# Side-chain recognition between a minibinder and a DUF2493 protein

The target was a DUF2493 domain-containing protein from Eubacteriales.

Target sequence: MKVAVIGSRHAGEETYNLILRQLPKGCSQIITGGACGVDALAKRAAAELGVKHTCIRPRYQRYGRSAPLVRNIDIVENADCVLAFWDGQSKGTRHALGCCIKLGKPFKIFLITRHPIRMPNFLQN

Starting binder sequence: QREAFRKLLDQLLDLLQQLRRSRSGIEQIEIDLVGFDDPGNVKLTIKALRPESDAENKKYIRQFKKLLKQLRSVRRERRQ

In silico complex, binder last:
């Protein structure tokens, strides 16, 4: 089963643990968009579980400003089901959920806590 | 039919945005709209730090349940 994981660019460790708990046992492949936040946590989850990770990045050369929207369609189309981890604000995640309806793909929505983008730890010291 | 479902999805997403902005007591909401685990059913799972009897939690839970009832109705009509 190919599972797309989509979500907000602001996500913390509690979301990582949620992703691990919510991935179906029959998951053979995790598909992401290669962004920070939820996408990065899902890539980490794929590595920890030994599951194939496929990244579908925006094709700006071909689609210009529409590239992220076209990429969302590609992600959803290539998946058997979609897990969305949404902070309640991400427009990209909201758009991807609309794609699930258009393409008839099963999906779940998890409302997560929004985390601000943090400075690297060496700057905190 | 698809447009009706899409409009209800948008209302649900708006409610989630309102919930996220207005309080911190609900930790997780899971919504299965197209039968991820059980095809043809819409599920709502709410995990909250405060009890369900909390007045503000009751208000949002009631609104979510109303929307889910509408979503289930639209899905049943589509299958016929």
């Amino acid at each position: 089963m190919k599972v797309a994981v989509i979500g907000s660019r602001h996500a913390g460790e509690e979301t990582y643990n949620l992703i691990l708990r919510q991935l179906p046992k029959g998951c053979s492949q995790i598909i992401t968009g290669g962004a920070c936040g939820v996408d990065a946590l899902a890539k980490r989850a794929a590595a920890e579980l030994g599951v194939k990770h496929t990244c579908i990045r925006p094709r700006y050369q071909r689609y210009g400003r529409s590239a992220p929207l076209v990429r969302n369609i590609d992600i959803v189309e290539n998946a058997d089901c979609v897990l969305a981890f949404w902070d309640g604000q991400s427009k990209g995640t909201r758009h991807a959920l609309g794609c699930c309806i258009k393409l008839g793909k099963p999906f779940k929505i998890f409302l997560i806590t929004r985390h601000p983008i943090r400075m690297p730890n060496f700057l905190q010291n | 039919q698809r447009e009706a479902f899409r409009k209800l999805l948008d209302q649900l997403l708006d409610l989630l945005q309102q919930l996220r902005r207005s309080r911190s007591g609900i930790e997780q909401i899971e919504i299965d709209l197209v039968g991820f685990d059980d095809p043809g059913n819409v599920k709502l799972t709410i995990k909250a730090l405060r009890p369900e009897s909390d007045a503000e939690n009751k208000k949002y839970i009631r609104q979510f349940k109303k929307l889910l009832k509408q979503l289930r109705s639209v899905r049943r009509e589509r299958r016929q």

All structures and binding effects described here were computed and would need experimental confirmation.

## The paired strands

The first mutant, I31V/L33V, shortened two residues in the binder's first strand. I31 and L33 lay against target I109 and F107, respectively, and shared backbone hydrogen bonds with them. The predicted grip was no tighter or looser than before, so the starting sequence remained the working design. Both valines kept these contacts, probably because backbone pairing depends little on side-chain length.

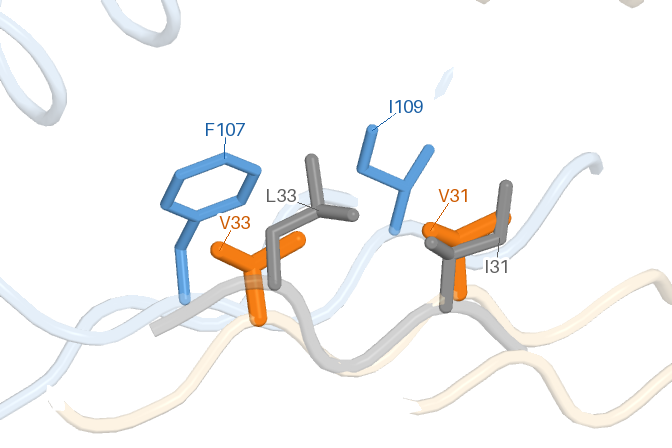
I31V/L33V beside target F107 and I109, with old side chains gray, new ones orange and target residues blue. These views use one predicted model apiece and draw its polar contacts as dashes; a bond that most other predictions lack is treated as absent in the text.

Q28L/I31V combined the same shortening with an edit at Q28, which touched target L18 and F110. Predicted binding held steady, and neither edit was kept. L28 retained only target F110, V31 kept only its backbone pairing, and binder Q17 lost target W86 and R94. Those losses were apparently tolerable.

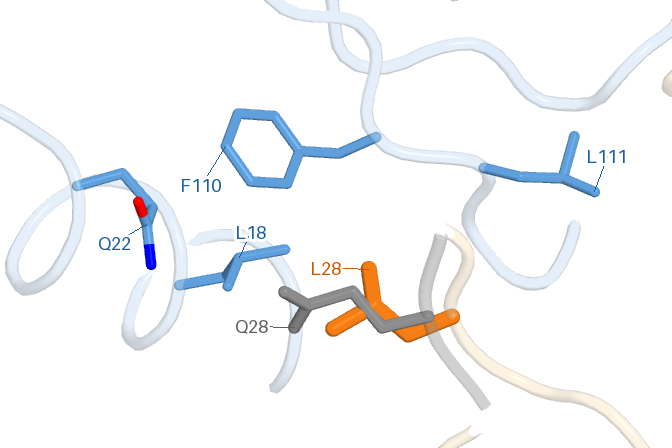
Q28L with target L18, Q22, F110 and L111.

## The helix face at target W86 and R94

L13M/Q17R altered the binder's first helix. L13 rested on target W86, R94 and L97, while Q17 touched target W86 and hydrogen-bonded to R94 and the G88 backbone. Against the working design, the mutant lost on predicted affinity and was dropped. No reliable bound structure emerged, although an arginine near target R94 may have been repelled.

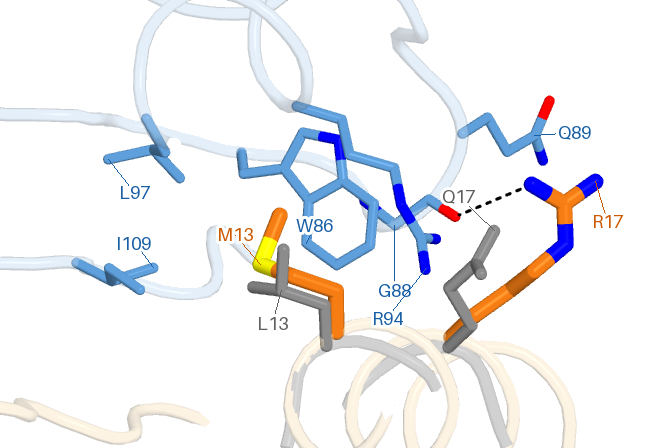
L13M/Q17R near target W86, G88, R94 and L97.

D10K/L13H/L16H/D37Y replaced L13 along with D10, which formed a salt bridge to target R94, and L16, which touched target W86 and L111. Loop residue D37 had no lasting contact. The edits sharply reduced computed binding and were discarded. The binder could not be placed with confidence. Charge reversal and polar histidines on a hydrophobic face were both plausible causes.

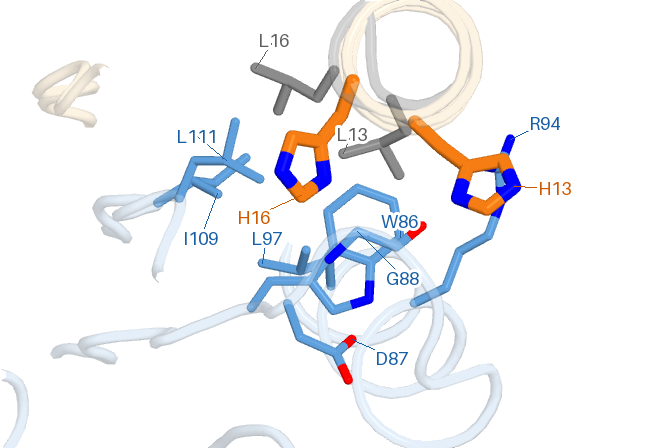
L13H and L16H, laid onto the working design's pose, near target W86, R94, L97 and L111.

Next came F5M/L13Q/R20S/F36I. Besides L13, it changed F5, which touched target I101, and R20, which lay on target L111 and hydrogen-bonded to the I112 backbone. Loop residue F36 had no regular partner. Predicted binding was essentially unaffected, and the working design stayed.

The binder shifted: Q13 hydrogen-bonded to target G88 and R94, M5 touched target I101 and K102, and S20 kept target L111 but lost the hydrogen bond. I36 remained unengaged. Gains may have offset losses.

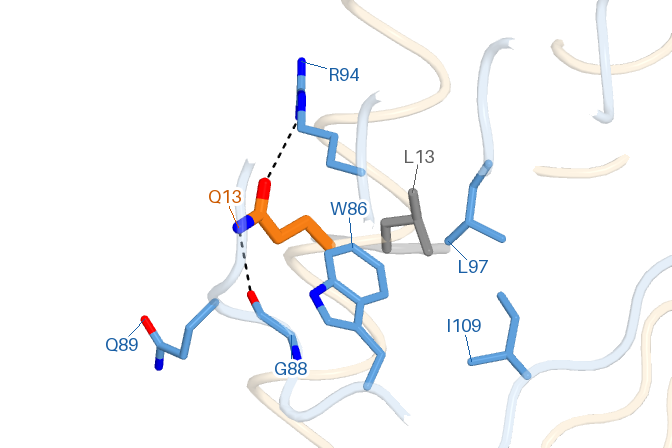
L13Q among target W86, G88, R94 and L97.

## The strand and helix around target I109 and L111

D14N/L19A/I31H/D32E spanned both elements. In the helix, D14 formed a salt bridge with target R94 and L19 touched target L111. In the strand, I31 paired with target I109 and D32 lay against target K108. The edits appeared to leave predicted affinity far lower and were rejected. No dependable pose was found, but the removed charge and reduced hydrophobic surface could both have contributed.

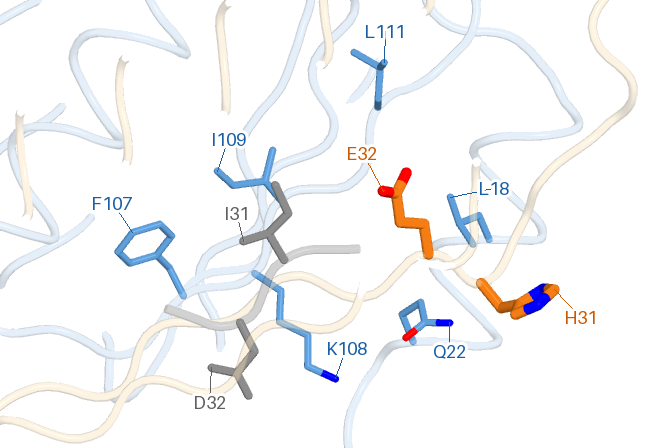
I31H and D32E, overlaid on the working design's pose, near target F107, K108, I109 and L111.

In R6L/I29V/E30Q/L33V, the original helix residue R6 only grazed target G98. I29 and L33 paired with target L111 and F107, while E30 touched target F110 and formed a salt bridge with K108. The modelled grip was tighter, and this mutant became the working design.

L6 settled against target I101 and K102, both valines preserved the pairing, and Q30 kept target F110 without the salt bridge. Binder F36 also reached target G104. Added hydrophobic contact near target I101 offered a likely explanation, although no edit was isolated.

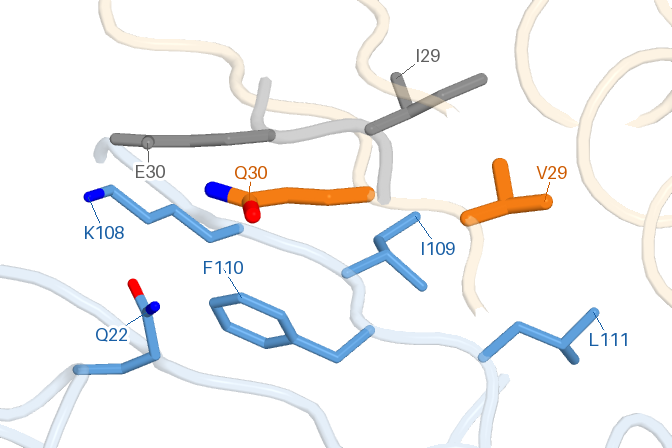
E30Q and I29V opposite target K108, I109, F110 and L111.

L16F enlarged the helix residue touching target W86 and L111. Predicted binding weakened, and leucine was retained. The ring kept both partners and added target I109, but binder L9 lost target F107. Extra bulk may have disturbed the helix's fit elsewhere.

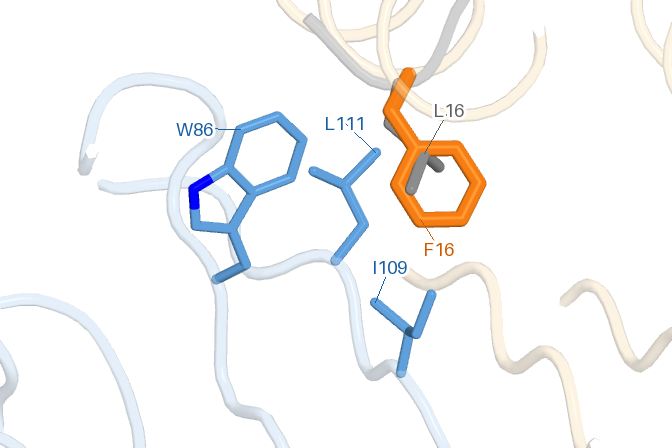
L16F against target W86, I109 and L111.

## The helix flanks and the loop at target G104

D10N neutralized a helix residue that had a salt bridge and a backbone hydrogen bond to target R94. The mutant won on predicted affinity and became the working design. N10 hydrogen-bonded to the same arginine. Since binder D14 already supplied a countercharge, a neutral amide may have been cheaper to withdraw from water than a second carboxylate.

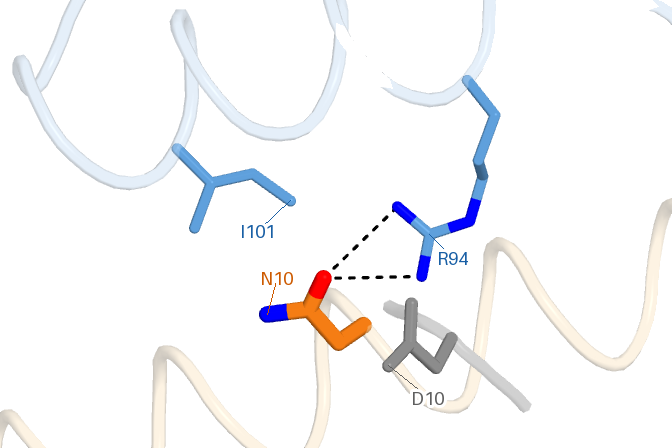
D10N beside target R94 and I101.

L19M/Q28H/F36K/K65R changed L19, on target L111, and F36, which by now nestled against target I101, G104, K105 and F107. Neither Q28 nor the second helix's K65 had a persistent contact. The combination reduced predicted binding and was set aside. H28 gained target F110 and R65 stayed unengaged, while M19 scarcely reached target L111 and K36 kept only target G104. Loss of the aromatic packing was a plausible cause.

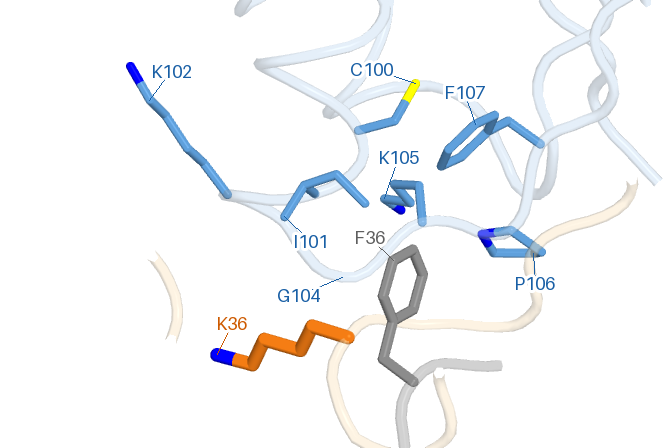
F36K near target I101, G104, K105 and F107.

L19F was examined next, at the helix position touching target L111. Computed binding was diminished, and the edit was dropped. The phenylalanine still lay on the same residue, so the contacts did not explain the loss.

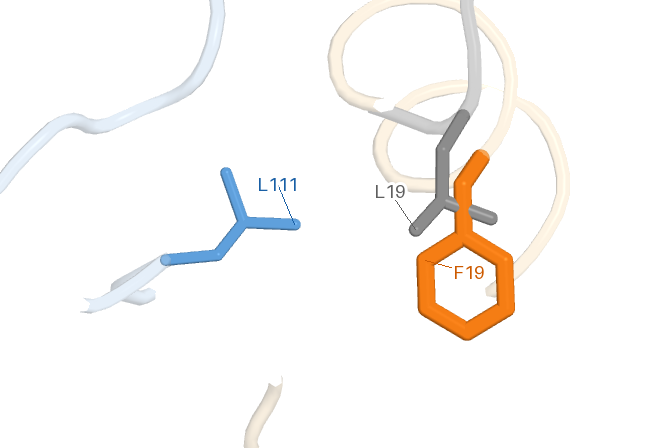
L19F beside target L111.

L13Q/F36I revisited two earlier edits. L13 now touched target W86, R94, L97 and I101, and F36 spanned the patch around target G104. The pair seemed to leave predicted affinity lower and was not adopted.

Q13 kept target W86 and hydrogen-bonded to the G88 backbone, I36 touched only target I101, and binder D14 lost its salt bridge. Both edits had been tolerated alongside F5M/R20S, perhaps because F36 then had no packing to lose.

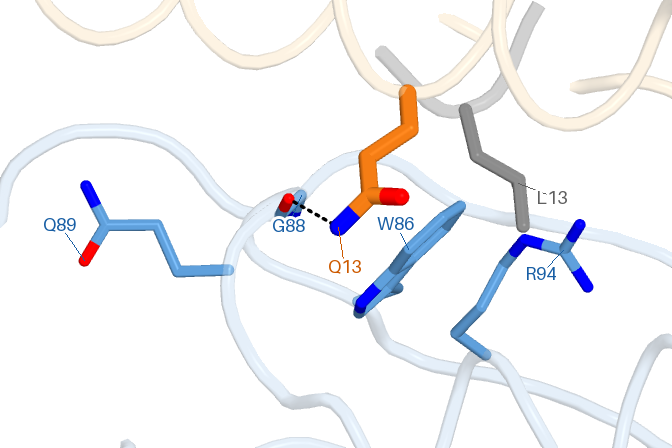
L13Q near target W86, G88, Q89 and R94, with the old binder laid onto the new pose.

Q30K/F36Y put a positive charge where Q30 touched target F110 and added a hydroxyl to the ring lying on target I101, G104, K105 and F107. The predicted grip was looser, and the working design stood. K30 kept target F110 but pressed against the like-charged target K108, while Y36 retained only target G104. Repulsion, poorer ring packing or both could have been responsible.

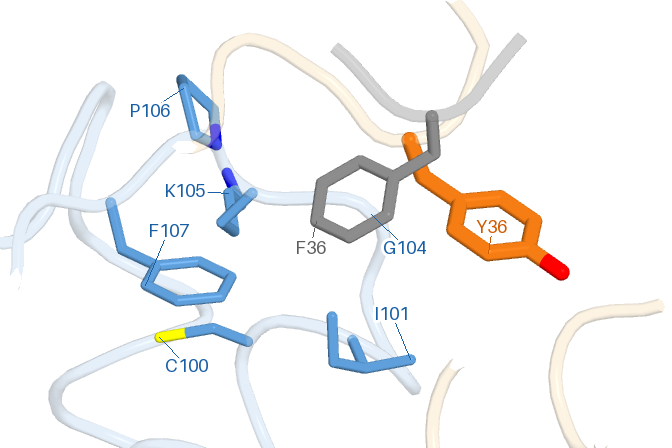
F36Y near target I101, G104, K105 and F107.

## The hydrophobic center

L13R/V29F replaced the leucine on target W86, R94, L97 and I101 and the valine paired with target L111. Predicted binding weakened greatly, and the edits were discarded. No trustworthy pose remained. An arginine beside target R94 and a bulky ring in the paired strand were both probably hard to accommodate.

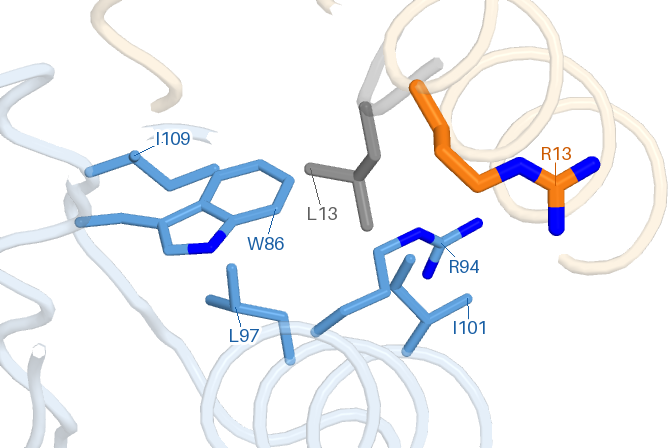
L13R, superimposed on the working design's pose, among target W86, R94, L97, I101 and I109.

L6Y/L16V changed two helix leucines, L6 on target I101 and L16 on target W86 and I109. The mutant tied with the working design on computed affinity and was not carried forward. Y6 kept target I101, and V16 touched target W86 and L111, suggesting some latitude in side-chain shape.

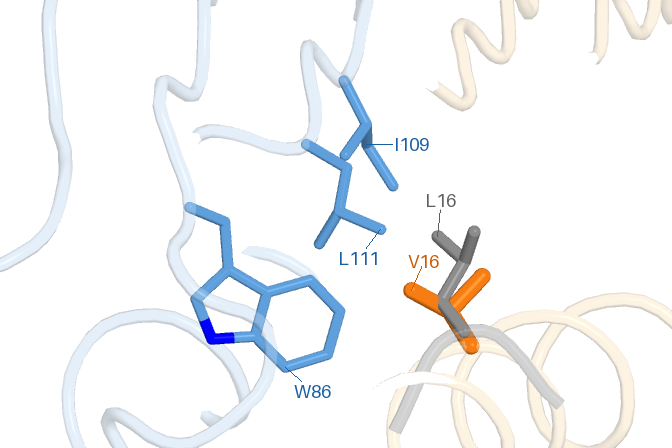
L16V with target W86, I109 and L111.

L19M/I31V altered L19, on target L111, and I31, which now met target I109 only through the backbone. The pair boosted predicted binding and entered the working design. V31 added side-chain contact with target I109, M19 merely brushed target L111, and binder R20 gained packing and a backbone hydrogen bond with target R114, despite their like charges. Neither edit had brought a gain in its earlier combinations, so the benefit may have come from a small resettling particular to this background.

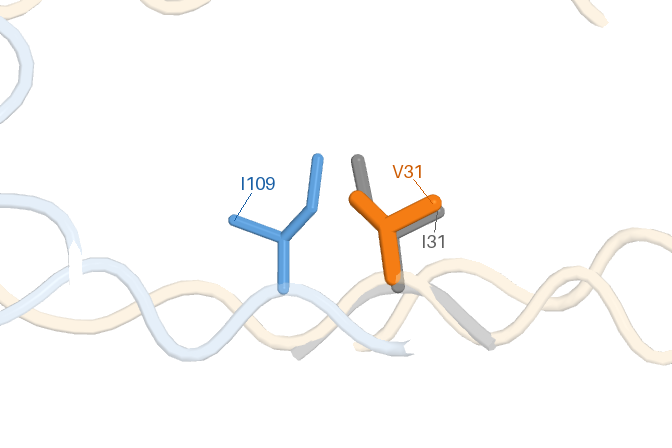
I31V against target I109.

## The rim of the interface

L15V/Q28R changed helix residue L15, which lacked a stable contact, and strand residue Q28, which skimmed target L111. Predicted binding was enhanced, and both edits were kept. V15 still had no partner, and R28 only grazed target E14 and L111. Attraction to the glutamate was possible, but such slight contacts left the gain largely unexplained.

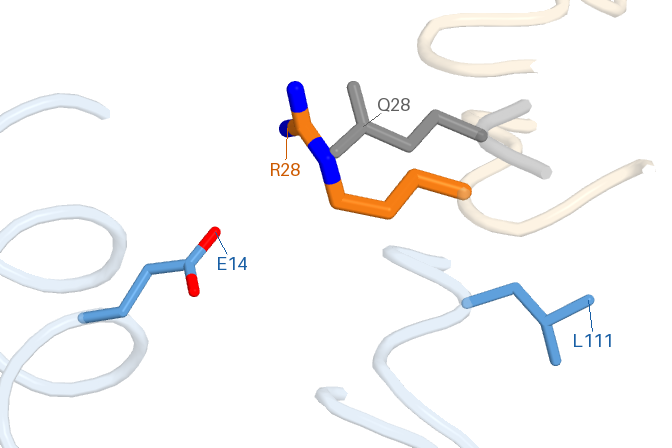
Q28R near target E14 and L111.

V34S/F36K altered the loop, where V34 lightly touched target P106 and F36 covered target I101, G104, K105 and F107. The edits appeared to leave computed affinity much lower and were rejected. S34 still grazed target P106, but K36 hardly reached target G104. The binder shifted, and its N10 lost the hydrogen bond to target R94. The ring had probably helped hold the binder in place, although its removal was never tested alone.

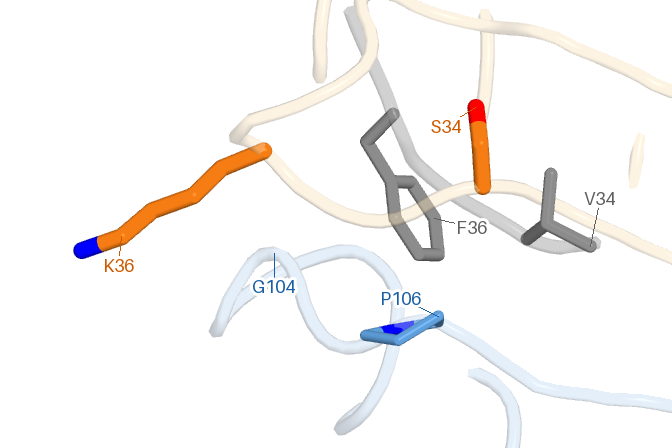
V34S/F36K near target G104 and P106, with the old binder laid onto the new pose.

## What the target wanted from a binder

The best design was the one reached with L15V/Q28R. It carried R6L/D10N/L15V/L19M/Q28R/I29V/E30Q/I31V/L33V, had a confidently modelled interface, and was predicted to bind far better than the starting binder.

Final binder sequence: QREAFLKLLNQLLDVLQQMRRSRSGIERVQVDVVGFDDPGNVKLTIKALRPESDAENKKYIRQFKKLLKQLRSVRRERRQ

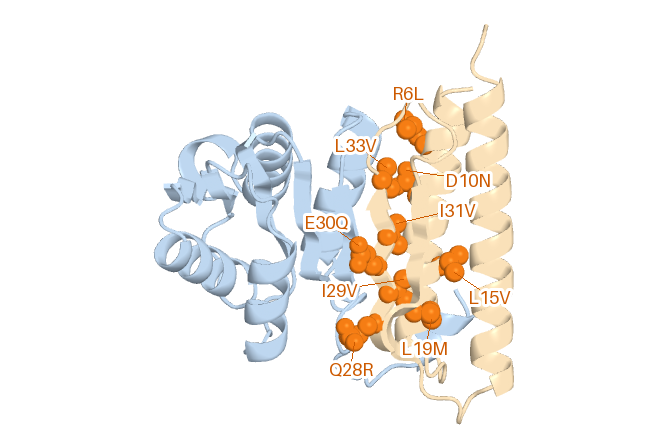
The whole final complex, with the target pale blue, the binder pale orange and side chains differing from the start as orange spheres.

The predictions favored a binder strand whose positions 29, 31 and 33 paired with target L111, I109 and F107, and valine sufficed at each. Beside it, helix leucines 6, 9, 13 and 16 covered the target surface from I101 to W86. Target R94 was best served by a neutral hydrogen-bonding residue at binder position 10 alongside the acid at 14. Binder R20 hydrogen-bonded to the target's loops at one end of the interface, and phenylalanine at 36 fitted the patch around target G104 at the other.

The predictions disfavored phenylalanine at binder positions 16 and 19. Less certainly, because the edits came in groups, they argued against positive charge near target R94 or K108, histidine in the hydrophobic center, a large ring at binder position 29, and replacing binder F36 once it had engaged the target.